# Side-chain swaps in a minibinder against a Nitrosomonas integrase domain

The binder covered a largely helical surface on an integrase DNA-binding domain-containing protein from Nitrosomonas, where aromatic and aliphatic side chains lay among charged residues and adjoining loops. All complexes were modelled, so both structures and outcomes are predictions rather than measurements.

Target sequence: MLTDTAIRNAKPKDKPYKMADSGGLYLLVKSAGKYWRMHYRYADKRKTLAIGVYPTVNLLSARKKRDEARDLLIKEIDPVLVKAISKQVKKYAHENTFQTIALEWHAKQSATWAESTSLAPI

Starting 70-residue minibinder: DKEAERKRVLKMAVKFMKSLTKVMEKNLRDLGGSISKKQRRRQIRRFRLLLDDFMQFVLEKIYPDDLANQ

A model of the two together, with the target as the first chain:
């Protein structure tokens, strides 16, 4: 498991390298920066979720985002799809009135993704 | 003008829903044969409900119950 000290002290090498945490979470260390990613399987396919950039996303936040993604997987929802939906919400956030509606809807829907068995097929 | 703003919001809502449909279609295409026909139908049904919930949310925001009385 990673520590804040290990992440802070991690330096770029001639080639990109990974520092694994747990639950598929890892830090990709490149000359350009340090990037949080998560390996996972969905419908028998190996996939990777881009979580964020260190230090904007710290270790605690990266682990929280990992846990949210793993909760989606339990509900048979692909985390990459949820991220792509969120990206579309942000893309459409340039219209004042629609921005407010879309962000409110997305906040409501995100809470539903986090807790409810009412959306999950069982 | 409220009517013009409502029409503008609805136009953006339809455009946004079309973009989400493309995202879902790409997601299903990327899964390809890995997903069973039964699971594919379930995911499409789930996505359809998501779009319906979004449009209902938009309509409630721009046409509150007060407009039904006009």
């Amino acid at each position: 498991m990673l520590t804040d000290t290990a992440i802070r002290n991690a330096k770029p090498k001639d080639k990109p390298y990974k520092m694994a945490d747990s639950g598929g979470l890892y830090l990709l260390v490149k000359s350009a920066g340090k990037y949080w990613r998560m390996h996972y399987r969905y419908a028998d396919k190996r996939k990777t979720l881009a979580i964020g950039v260190y230090p904007t996303v710290n270790l605690l936040s990266a682990r929280k985002k990992r846990d949210e993604a793993r909760d989606l997987l339990i509900k048979e929802i692909d985390p990459v799809l949820v991220k792509a939906i969120s990206k579309q919400v942000k893309k459409y956030a340039h219209e004042n009135t629609f921005q407010t509606i879309a962000l409110e809807w997305h906040a409501k829907q995100s809470a539903t993704w986090a807790e409810s068995t009412s959306l999950a097929p069982i | 003008d409220k009517e013009a703003e409502r029409k503008r919001v609805l136009k953006m809502a339809v455009k946004f829903m079309k973009s989400l449909t493309k995202v879902m279609e790409k997601n299903l295409r990327d899964l390809g044969g890995s997903i069973s026909k039964k699971q594919r139908r379930r995911q499409i049904r789930r996505f359809r409900l998501l779009l319906d919930d979004f449009m209902q949310f938009v309509l409630e925001k721009i046409y509150p119950d007060d407009l039904a009385n006009q």

The binder's first helix ran along the target from L81 to F98, while its second lay against target I101, E104 and W105. Each mutant was compared with the baseline, the best design up to that point.

## N27Y/D53N

Binder N27 hydrogen-bonded to target D78 and touched L81, while binder D53 hydrogen-bonded to target W105 and formed a salt bridge with K108. The N27Y/D53N mutant ranked higher and became the baseline. The tyrosine kept both contacts and added packing against D78, and the asparagine held W105 without the salt bridge. The ring's broader surface may have helped, though neither swap was tested alone.

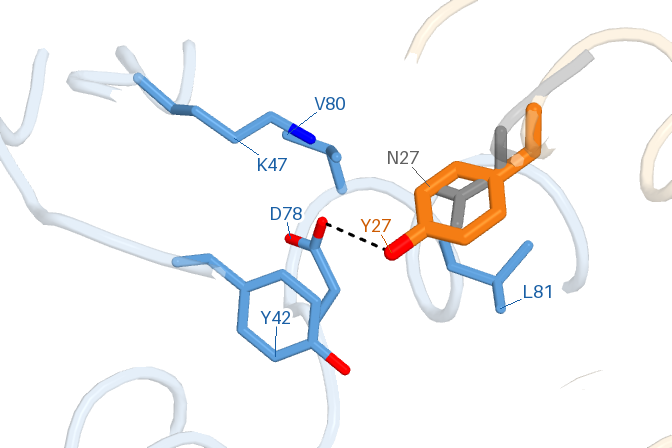
N27Y beside target D78 and L81, with the old side chain gray, the new one orange and target residues blue. Here and below, any dashes link polar atoms that lie close in one sampled model; some don't hold up in repeat predictions, and the text doesn't count them.

## M12N/N53D

M12N replaced a first-helix methionine lying against target Y92 and F98, and N53D restored the aspartate at target W105. This mutant was expected to be a weaker binder. The K108 salt bridge returned, but position 12 lost Y92 and binder F16 lost W105. A short polar group probably covered the aromatic patch poorly.

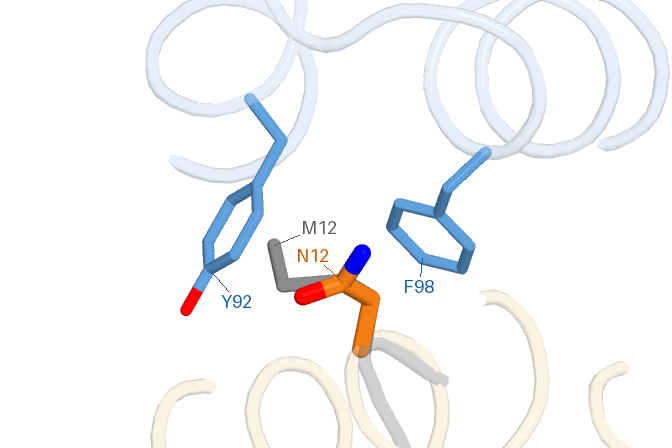
M12N beside target Y92 and F98.

## R46N

On the second helix, R46 donated a hydrogen bond to the backbone of target E76. Swapping it for asparagine lowered the ranking. The new residue met target P121 and the I122 backbone instead, which apparently did not make up for arginine's reach or charge.

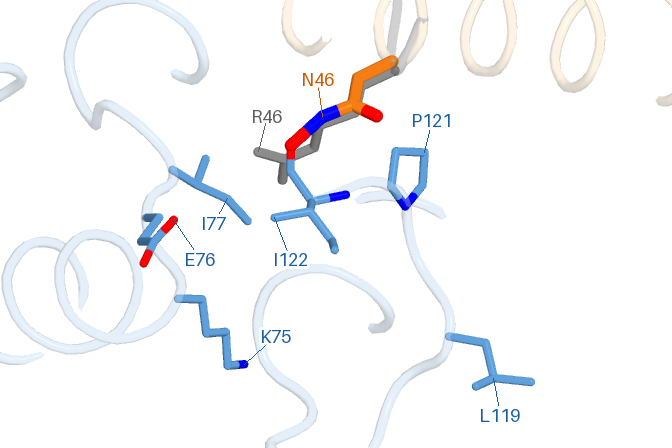
R46N among target E76, P121 and I122.

## M24F/N53D

M24F enlarged a first-helix residue resting on target L81, while N53D again altered the partner of target W105. The ranking was essentially unchanged, and the baseline stayed. Phenylalanine still touched L81, and aspartate regained K108. Unless the swaps offset each other, neither the ring nor that salt bridge mattered much.

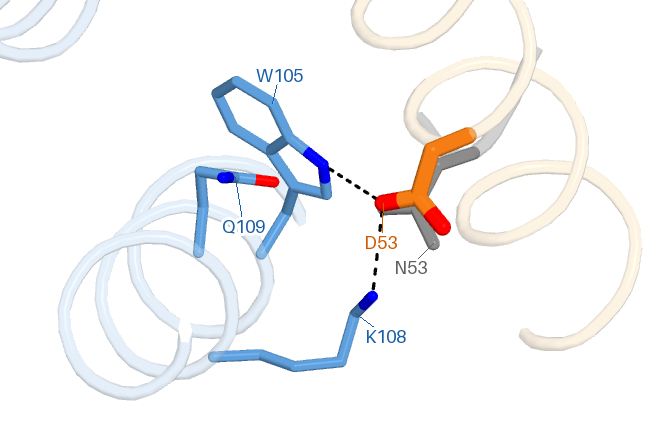
N53D near target W105 and K108.

## Y27R/F57N

Y27R/F57N removed two binder rings, one against target D78 and L81, the other spanning target I101, E104, W105 and K108. The mutant ranked far lower. It could not be placed reliably on the target, so its contacts were unknown, but lost aromatic packing on both helices was a plausible cause.

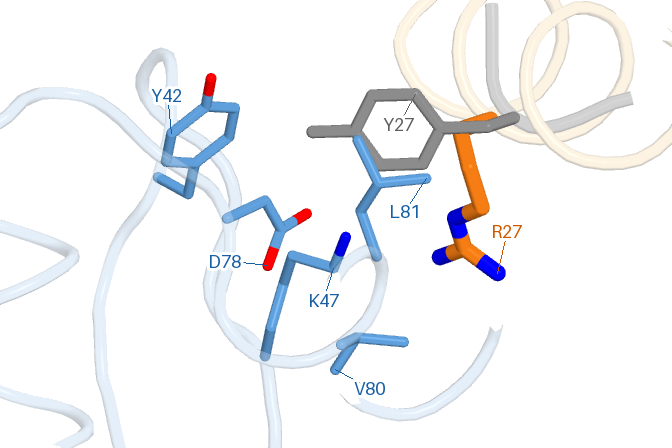
Y27R with target D78 and L81.

## N53L/K61M

Binder N53 hydrogen-bonded to target W105, and binder K61 lay along target I101 while pairing with E104. With N53L/K61M, binding was predicted to weaken. Leucine only grazed W105 and Q109, and methionine kept I101 without the salt bridge. Either lost polar interaction could have accounted for the decline.

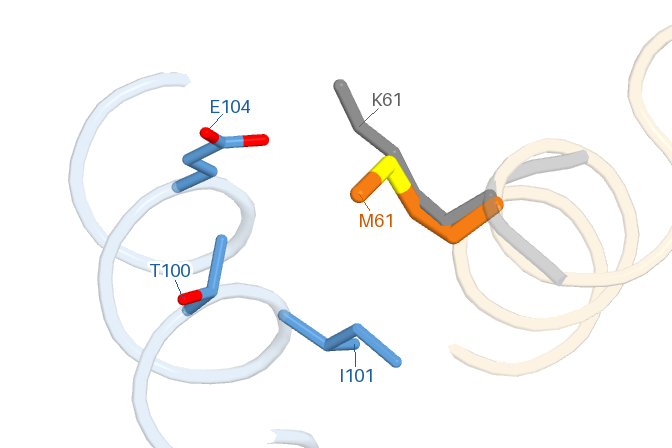
K61M beside target I101 and E104.

## K15Y

K15Y put a ring on the first helix where lysine had only brushed target Y92. It ranked lower. Tyrosine engaged Y92 no better, and binder F16 lost target W105, suggesting that the swap disturbed nearby packing without adding any.

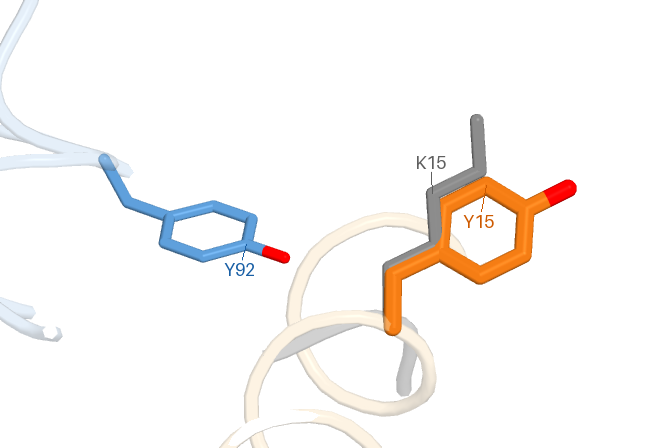
K15Y near target Y92.

## V58A

V58A trimmed a second-helix valine that scarcely reached target I101. The mutant was expected to be a stronger binder and was carried forward. Alanine's own contact remained marginal, but binder F54 and I62 now met I101 and binder M12 reached target E95, although F57 lost target K108. The smaller residue may have let its neighbours settle closer.

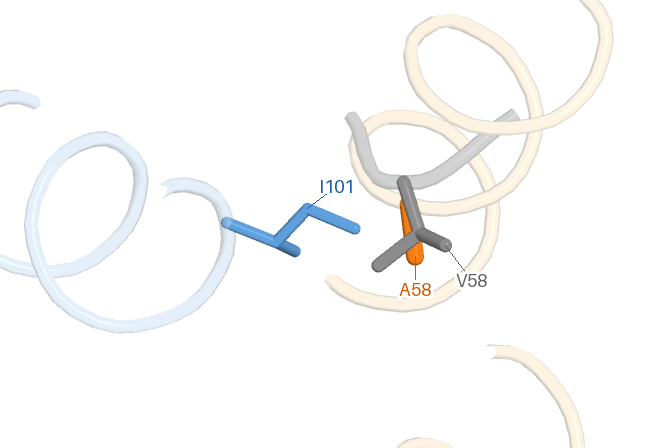
V58A near target I101.

## L50W/F54W

L50W/F54W enlarged two second-helix residues, the leucine touching target W105 and Q109 and the phenylalanine touching F98, I101 and W105. The pair ranked far lower. The tryptophans reached further target residues, I85, W113 and A102, but binder I62 lost I101 and binder R42 lost its salt bridge to target E76. Their bulk probably shifted the helix.

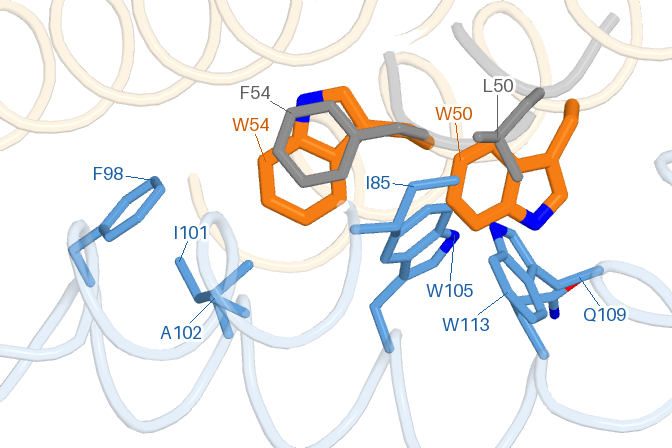
L50W and F54W among target I85, F98, W105 and W113.

## V9T/Q43K

Binder V9 rested on target T97, and binder Q43 hydrogen-bonded to target Y42. V9T/Q43K ranked higher, giving a new baseline. Threonine, similar to valine in shape, added a hydrogen bond to T97 and packing on F98. Lysine kept Y42 and also bonded to the target's I122 backbone, while binder R42 left E76 for the backbone of target L119 and A120. Better polar pairing at either site could have explained the gain.

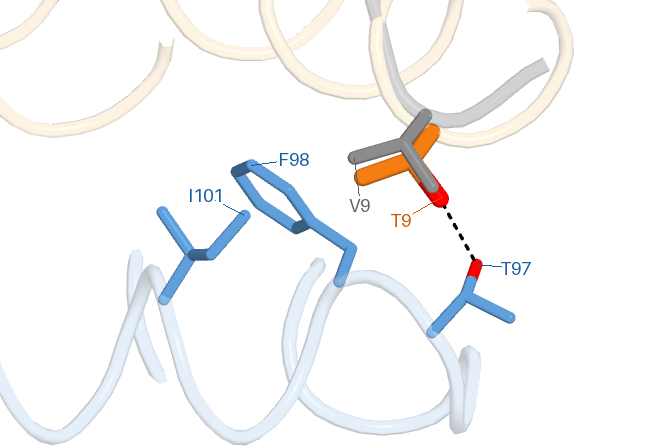
V9T beside target T97 and F98.

## E5D/K61I

E5D shortened a residue touching target T97, and K61I replaced the lysine that met target I101 and E104. The result was expected to be a weaker binder. Both positions kept their packing, but the E104 salt bridge vanished and binder R42 released the target's L119 and A120 loop. As with K61M, losing the charge may have contributed.

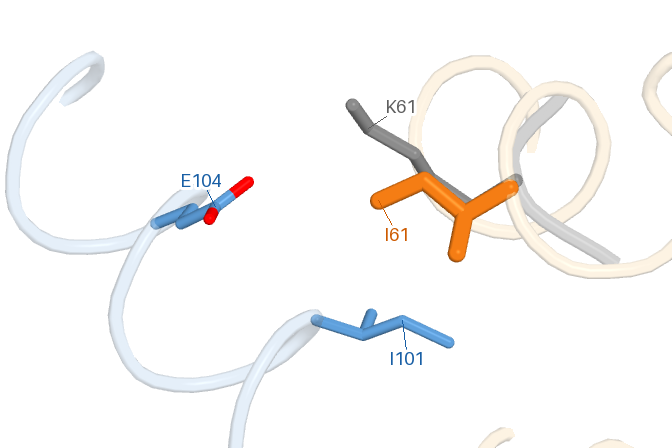
K61I beside target I101 and E104.

## L31D

Late in the first helix, L31 lay loosely against target Y42, K45 and K47. An aspartate there ranked far lower. It formed salt bridges with both lysines, but sat close to target D78, and binder R42 lost its loop contacts. Charge repulsion and the cost of stripping water from a carboxylate probably outweighed the new pairs.

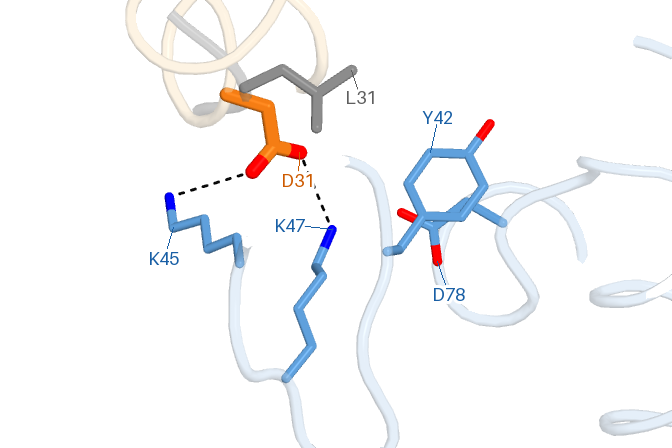
L31D among target Y42, K45, K47 and D78.

## K43L/A58M

K43L removed the amine bonded to target Y42 and I122, while A58M enlarged the alanine just within reach of target I101. Predicted binding was much weaker. Leucine could make neither hydrogen bond, and although methionine packed against F98 and I101, binder V23 lost target A84. Missing polar anchors, renewed crowding at position 58, or both may have been responsible.

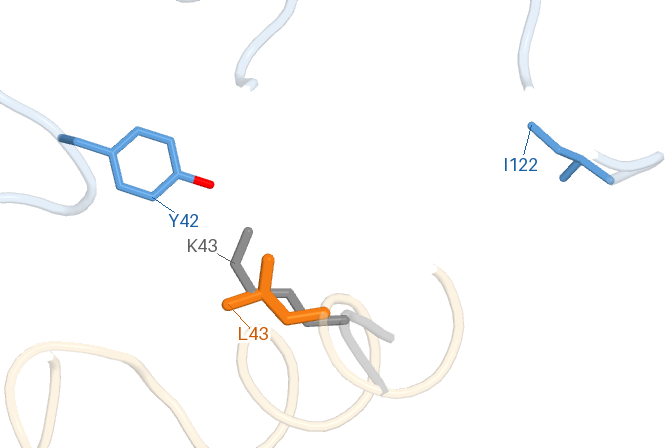
K43L near target Y42 and I122.

## A13Q/D30E

A13Q/D30E lengthened two first-helix residues, an alanine against target F98 and an aspartate whose backbone bonded to target K45. The mutant fell far below the baseline. Both contacts survived, but binder T9 lost F98 and R42 lost its hydrogen bonds to the target loop. Glutamine may have been too large, though its effect was not isolated.

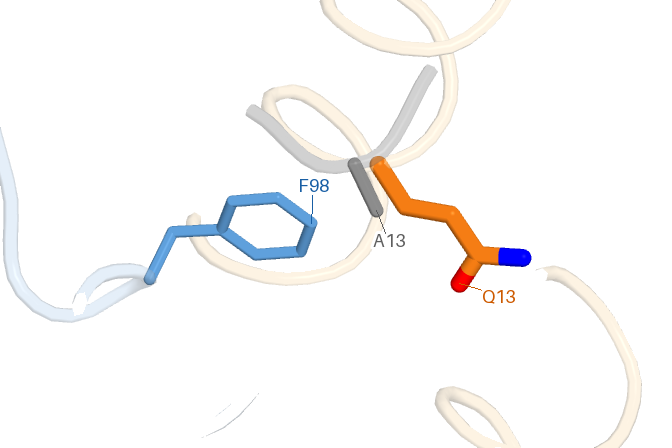
A13Q beside target F98.

## L20E/F57L

Binder L20 lay against target I85 and Q88, and binder F57 covered target I101, E104 and W105. L20E/F57L ranked far lower, and no dependable arrangement of the complex emerged. A charge facing I85 and the loss of a ring beside W105 were both plausible liabilities.

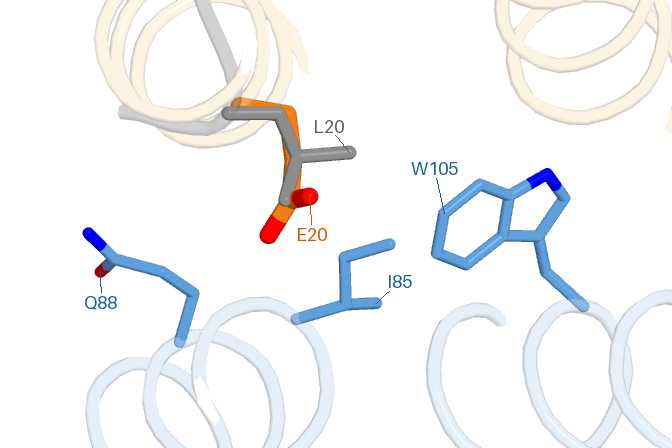
L20E with target I85, Q88 and W105.

## A13F

A13F alone replaced the methyl group resting on target F98 with a bulky aromatic side chain. It was expected to be a much weaker binder. The ring hardly met F98, and binder E5, T9 and F16 lost packing on target T97, F98 and W105, respectively. Together with A13Q, this suggested that position 13 had little spare room.

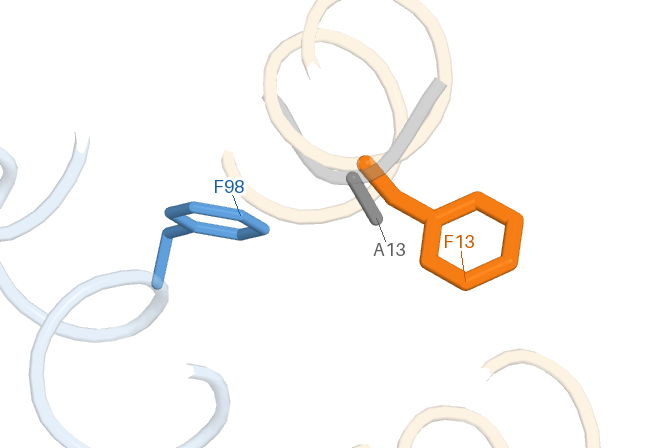
A13F beside target F98.

## F16L/F57V

Binder F16 touched target Q88, V89, Y92, F98 and W105, while binder F57 met target I101, E104 and W105. Shrinking both through F16L/F57V lowered the ranking sharply. Leucine no longer reached W105, and valine kept only W105. The smaller side chains probably left the hydrophobic surface underfilled.

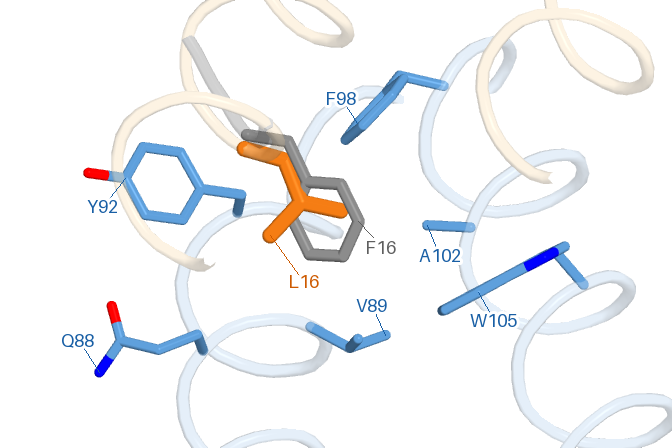
F16L among target Y92, F98 and W105.

## N27Y/D53N/V58A/V9T/Q43K

The best design combined these retained swaps. It ranked far higher than the starting minibinder, and its interface was modelled with confidence.

Final sequence: DKEAERKRTLKMAVKFMKSLTKVMEKYLRDLGGSISKKQRRRKIRRFRLLLDNFMQFALEKIYPDDLANQ

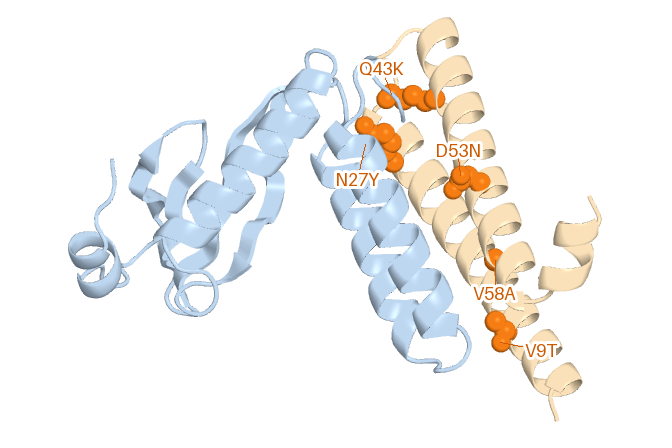
The final complex, with the target pale blue, the binder pale orange and side chains that differ from the start as orange spheres.

The predictions favored a hydrophobic centre over target Y92, F98, I101 and W105, supplied by binder M12, F16, L50, F54 and F57. Binder L20 and Y27 extended this surface toward target I85 and L81. Alanine was preferred at binder positions 13 and 58, apparently because it allowed close packing.

Around that centre, the favored design used a hydroxyl at position 9 for target T97, a hydrogen-bonding residue at 53 for W105, and a lysine at 61 for E104. Long basic side chains at binder positions 42, 43 and 46 met target Y42 and the L119 to I122 loop.

The predictions disfavored bulk at position 13, an acid at 31, tyrosine at 15, asparagine at 46, and paired tryptophans at 50 and 54. Mutants lacking the F57 ring or the K61 charge also consistently ranked lower, although each carried a second swap.